Designing a minibinder against Spiroplasma RecR

This site on recombination protein RecR, from an unclassified Spiroplasma, mixes oily side chains with charged and polar ones across helices and loops. A binder has to shield the oily parts from water without stranding the polar groups beside them. All structures and binding outcomes here come from computation rather than measurement.

Target sequence: MIEDIILKLKGINGISTKTAEKILFDLISNDKLDDLTEVIAMINSDLSLCDKCFFVRENKKCIFCDANDRNNSKLCVVATIADGFRISKSKYDGLIHVLGGEIDLRKNILPDSLDFNSLISRVNNFKEVILAFNYTIEGEVTSNYIIKRLSTKKIKVTKLAKGMPVGNVLDYVDETTLNDAFKNRK

Starting binder, 65 residues: MTIELRKGNTVVVAYIYKTDDGKIKRELEVIGSDDDEDLKELKDLFELLKESENFKEEMRELLKQ

Computed backbone of the complex, before any changes:
Amino acid sequence: MIEDIILKLKGINGISTKTAEKILFDLISNDKLDDLTEVIAMINSDLSLCDKCFFVRENKKCIFCDANDRNNSKLCVVATIADGFRISKSKYDGLIHVLGGEIDLRKNILPDSLDFNSLISRVNNFKEVILAFNYTIEGEVTSNYIIKRLSTKKIKVTKLAKGMPVGNVLDYVDETTLNDAFKNRK
Amino acid sequence: MTIELRKGNTVVVAYIYKTDDGKIKRELEVIGSDDDEDLKELKDLFELLKESENFKEEMRELLKQ
């Protein structure tokens, strides 16, 4: 029973066995089940995926696609919603596109596993595409694949400037560092 | 070192090794191929992998004695 619940909690990305145990026993010991139920209800009622950029809508409104005050000539492509959320806290004023992952050839995660078609069909509306994938083998392959797919289009393609030697875009915890990466993009 | 890519019935294996003069080489073996477009895609993906600076660095480290 307890072990099965822990396994289900570990199914959520980023939750280790130790973290799953802490969550479960805190919920029981401190009587927090009603609080968690409310959180789940708020997620179900208030959050959804945007069908244009695949970021999160809050009350059916995407802070990127439905904004009146964003620069609709720039598109920043990211791997995950979490990456998009970090970018939303920066000075970046354009739109985003959430791919949903990265190509990982060693795990046989091929382009077919990712919705590149939605991205490619969307980029014609923009003057610049900014690639903000991780500074890893997977991020480089994904970025270069997109560059190759866009090579026949009249669209400026840039990559965020490298901010740290071991690059995950989420590792830009400092807003200034992320803003500098956008400013110095090539 | 070997990397296997599979798409449907098309399977390509890359063998990556260091020669006696220190150069890194690759050899591709096509084990199965029912679709020429799938084969071309897998070969193109290996070329993108080879171009990665992080991959090149990882290969240099792994192939040191």

Each round alters the parent sequence, meaning the best binder so far, and is compared with it.

Round 1. What do R6Q, F46L, L48F and L49M do? On binder strand 1, R6 makes a backbone hydrogen bond to target N108. In binder helix 1, F46 has no steady partner, L48 meets target N144 and Y145, and L49 meets target L105.

Prediction: These changes are expected to enhance affinity, and all are kept. F48 adds target V141 and K148 to its contacts, and M49 adds target R106 and I137, while Q6 and L46 only graze RecR. Broader packing may explain the gain, though no change is tested alone.

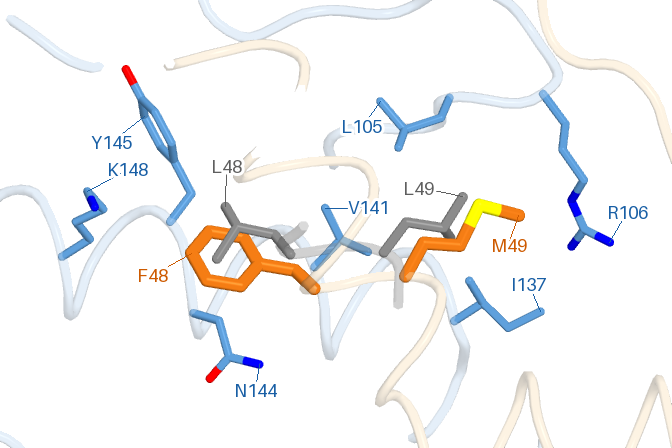
L48F and L49M near target L105, I137, V141 and Y145, with old side chains gray, new ones orange and target residues blue. Only one of the repeated predictions is pictured each time, with dashes for its possible hydrogen bonds; some don't hold up in repeat predictions, and the text doesn't count them.

Round 2. What follows from L5Y and Q6M? Binder L5 rests on target L105, and Q6 skims target N108 and L110.

Prediction: Affinity is expected to fall sharply, so the parent sequence stays. Y5 shifts to target L110, which binder L42 loses, and M6 finds no lasting contact. The larger tyrosine may disturb packing along this target loop.

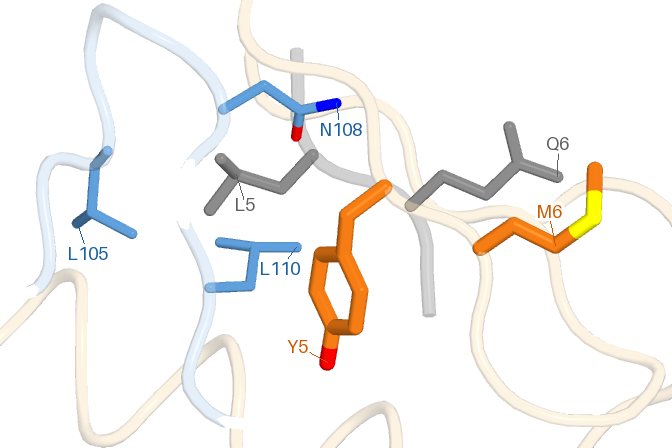
L5Y and Q6M beside target L105, N108 and L110.

Round 3. How do D44E and N54A fare? Binder D44, in helix 1, forms a salt bridge with target K148. Binder N54, in helix 2, touches target T136, I137 and V166 and hydrogen bonds to target E140 and G167.

Prediction: The pair is expected to enhance affinity and carries forward. E44 keeps the salt bridge, while A54 retains target T136, I137 and a backbone hydrogen bond to E140. Binder Q6 gains a backbone bond to target N108, and binder K40 no longer sits near the like charge of target K148. These shifts may outweigh the lost contacts.

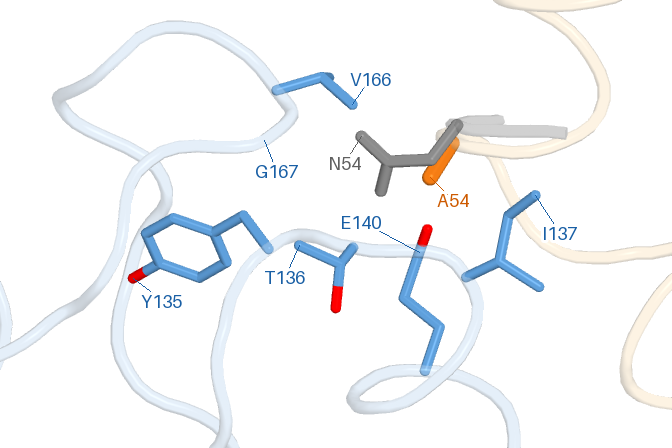
N54A with target T136, I137, E140, V166 and G167.

Round 4. What about L46A, M49L, A54L and E58Q? Binder L46 grazes target L105, M49 covers target L105 and I137, A54 meets target T136, I137 and E140, and E58 in helix 2 pairs with target R106.

Prediction: A large reduction in affinity is expected, and the set is dropped. A46 has no steady contact, L49 and L54 lose target I137, and Q58 merely brushes it. Although L54 reaches target Y135, thinner packing on I137 and the missing salt bridge to R106 plausibly cost more.

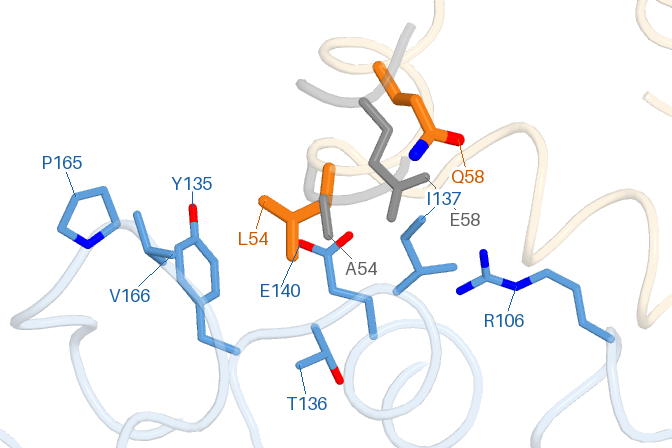
A54L and E58Q near target R106, Y135, I137 and E140.

Round 5. What happens with L5V and M49S? Both old binder residues contact target L105, and M49 also reaches target I137.

Prediction: They are expected to reduce affinity greatly and are discarded. V5 still meets target L105, but S49 hardly reaches target L105, I137 or V141. Serine is probably too short and polar for this oily patch.

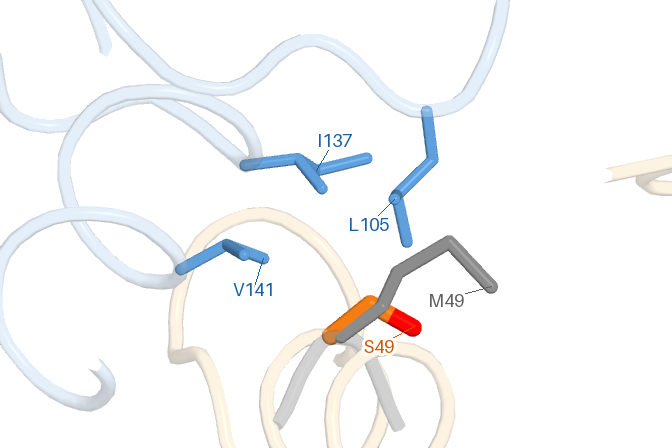
M49S with target L105, I137 and V141.

Round 6. How do S52T and E53G compare? Binder loop residue S52 lies against target E140, to which E53, starting helix 2, makes a backbone hydrogen bond.

Prediction: Expected affinity is much lower, and neither is kept. No reliable bound arrangement emerges, so the new contacts are unknown. Branched threonine and flexible glycine might unsettle the turn into the helix.

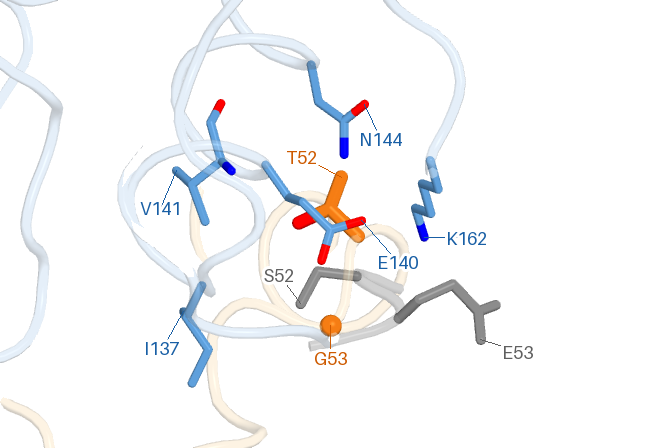
S52T and E53G overlaid on the parent's pose, near target I137, E140 and N144.

Round 7. What results from L5F, F48T, M49F and A54F? Binder L5 touches target L105; F48 spans target V141, N144, Y145 and K148; M49 meets target L105 and I137; and A54 adjoins target T136, I137 and E140.

Prediction: This set is expected to reduce affinity steeply and is left behind. The binder cannot be placed with confidence. Three new rings may crowd the interface while threonine removes a broad contact.

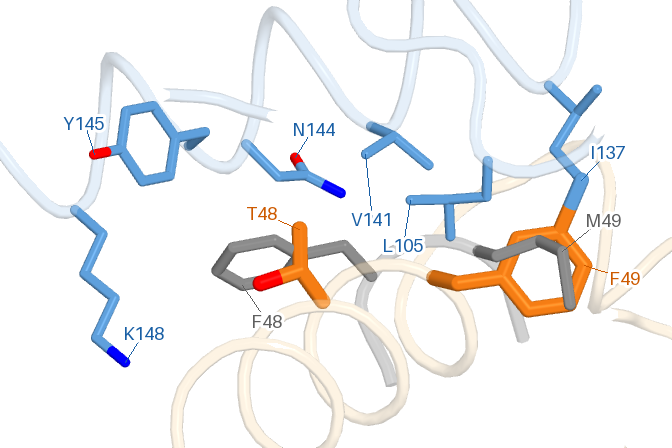
F48T and M49F near target L105, I137, V141 and Y145.

Round 8. What do E4R and D38V bring? Binder E4, on strand 1, brushes target N108, while D38, in helix 1, has no regular partner.

Prediction: Enhanced affinity is expected, and both join the parent sequence. R4 only skims target L105 and N108, V38 makes no steady contact, and binder F48 gains a backbone hydrogen bond to target N144. The contacts at the changed positions do not explain the gain.

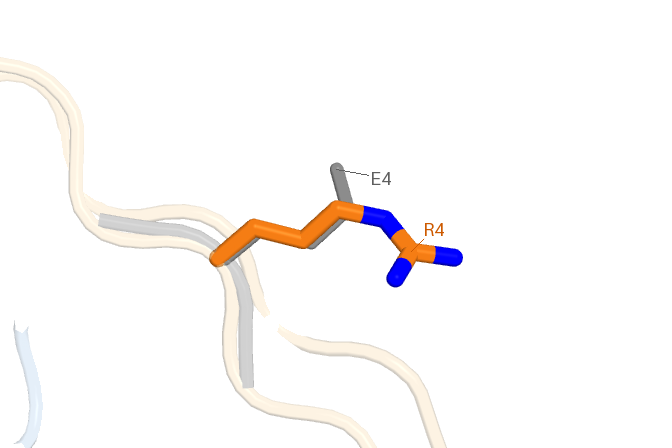
E4R, with no target residue close enough to be drawn.

Round 9. How does the binder respond to L42Y and L45W? In its helix 1, L42 leans on target L110, and L45 on target L105 and P111.

Prediction: Affinity is expected to drop heavily, so both leucines stay. The modelled placement is uncertain, but the large rings may not fit against this stretch of RecR.

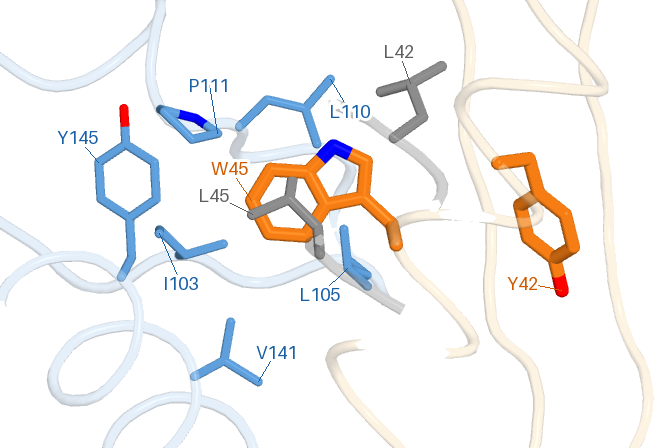
L42Y and L45W beside target L105, L110 and P111.

Round 10. What comes of G32A, F48L, M49Q and L62K? Binder G32 (strand 3) and L62 (helix 2) lack steady contacts. F48 covers target V141, N144, Y145 and K148, and M49 covers target L105, I137 and V141.

Prediction: The changes are expected to reduce affinity and are not adopted. L48 loses target V141, K148 and the bond to N144. Q49 keeps the same neighbours, and A32 and K62 remain unengaged. Less coverage and a polar amide on an oily surface are plausible causes.

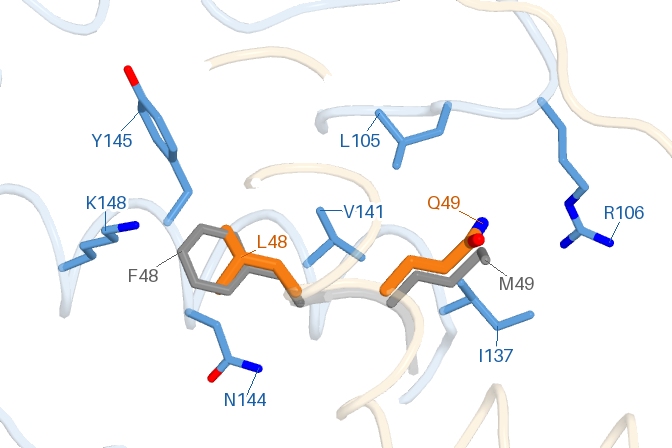
F48L and M49Q with target L105, I137, V141, N144 and K148.

Round 11. What is the effect of L45E and F55L? Binder L45 sits against target L105 and P111, and F55, in helix 2, against target I137.

Prediction: A severe loss of affinity is expected, leaving the parent sequence in place. No dependable complex is predicted. Burying a charge among nonpolar groups is probably costly, and losing the ring may add to that.

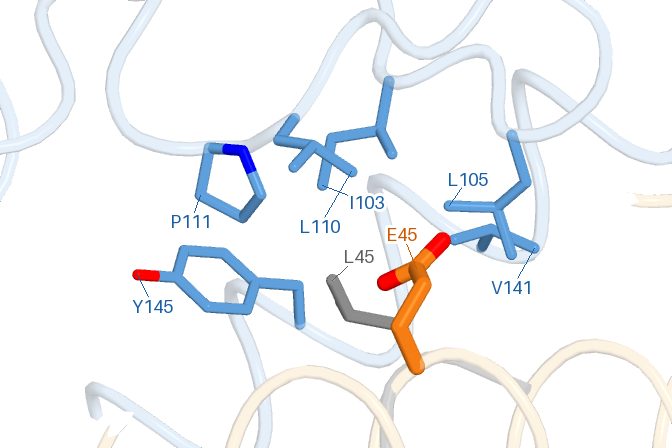
L45E overlaid on the parent's pose, near target L105, P111 and Y145.

Round 12. Where do I3V, L5V, F48I and E53W lead? On binder strand 1, I3 touches target L105 and R106, and L5 shares L105. F48 spans target V141, N144, Y145 and K148, and E53 bonds to target E140.

Prediction: They are expected to reduce affinity, and none carries forward. Both valines keep their partners, but I48 loses target N144, and W53 trades its bond for contact with target I137. Binder E44 also loses its salt bridge. The lost polar links may outweigh the new packing.

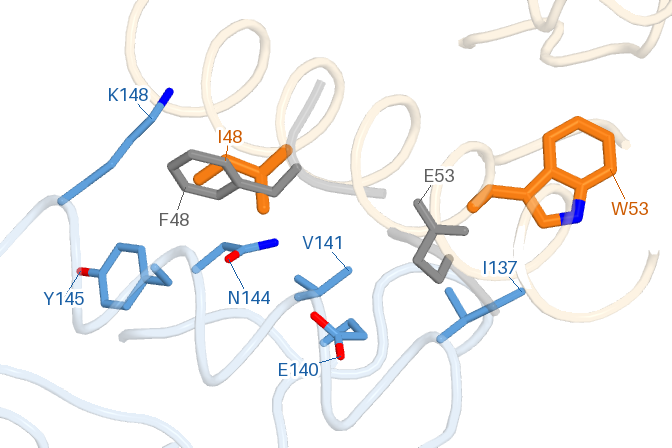
F48I and E53W near target I137, E140, N144 and K148.

Round 13. What do E27D, M49Q, E53P and E57R yield? Binder E27 (strand 3) and E57 (helix 2) have no steady partners. M49 meets target L105, I137 and V141, and E53 bonds to target E140.

Prediction: Reduced affinity is expected, so the parent sequence stands. D27 stays unengaged and R57 reaches target V166, but Q49 loses target I137 and P53 only grazes target E140. Proline lacks a backbone NH, which probably explains the missing hydrogen bond.

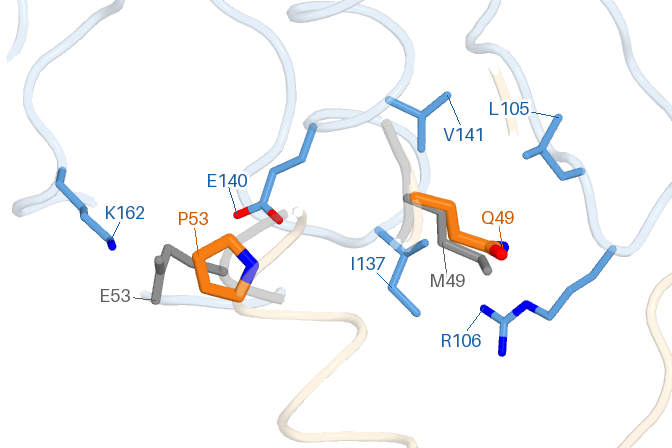
M49Q and E53P with target L105, I137, E140 and V141.

Round 14. How do L42F and S52R turn out? Binder L42 contacts target L110, and S52 contacts target E140.

Prediction: The pair is expected to reduce affinity markedly and is set aside. The binding geometry is unresolved. Arginine could in principle pair with glutamate, but either new side chain may be too bulky.

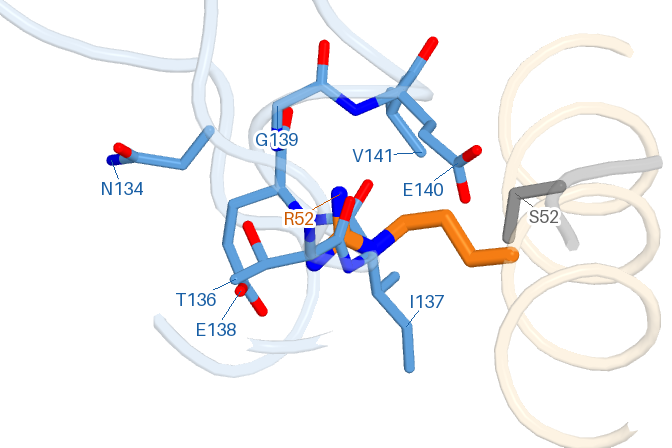
S52R overlaid on the parent's pose, near target I137, E140 and V141.

Round 15. What happens with R4Y and F55S? Binder R4 lightly touches target L105 and N108, and F55 rests on target I137.

Prediction: Affinity is expected to be far lower, and neither change is retained. With no trustworthy placement, the cause is uncertain, though serine may remove packing that supports helix 2 against RecR.

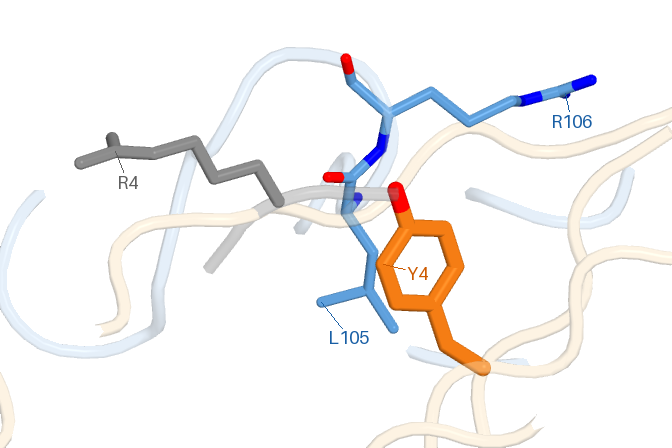
R4Y overlaid on the parent's pose, beside target L105 and R106.

The best design combines rounds 1, 3 and 8, carrying E4R, R6Q, D38V, D44E, F46L, L48F, L49M and N54A. Its interface is modelled confidently, and its expected affinity is far above that of the start.

Final sequence: MTIRLQKGNTVVVAYIYKTDDGKIKRELEVIGSDDDEVLKELKELLEFMKESEAFKEEMRELLKQ

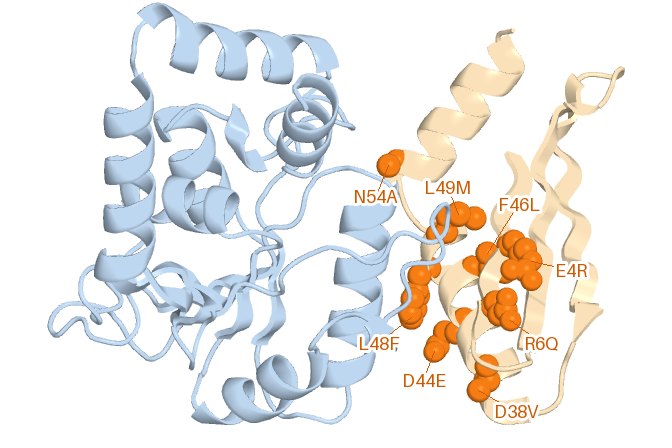
The final complex, with the target pale blue, the binder pale orange and side chains that differ from the start as orange spheres.

The predictions favor a fitted nonpolar surface over target L105, L110, P111, I137, V141 and Y145. On the binder, that means aliphatic I3, L5, L42 and L45, aromatic F48 and F55, and flexible M49. Around it, they favor small side chains at binder positions 52 and 54, backbone hydrogen bonds from 53 and 54 to target E140, and acids at 44 and 58 facing target K148 and R106.

Because changes always came in groups, lessons about single positions remain inferences. The predictions argue against added bulk at binder positions 5, 42, 45, 52 and 54, polar or charged groups at 45 and 49, glycine or proline at 53, and removing the rings at 48 and 55.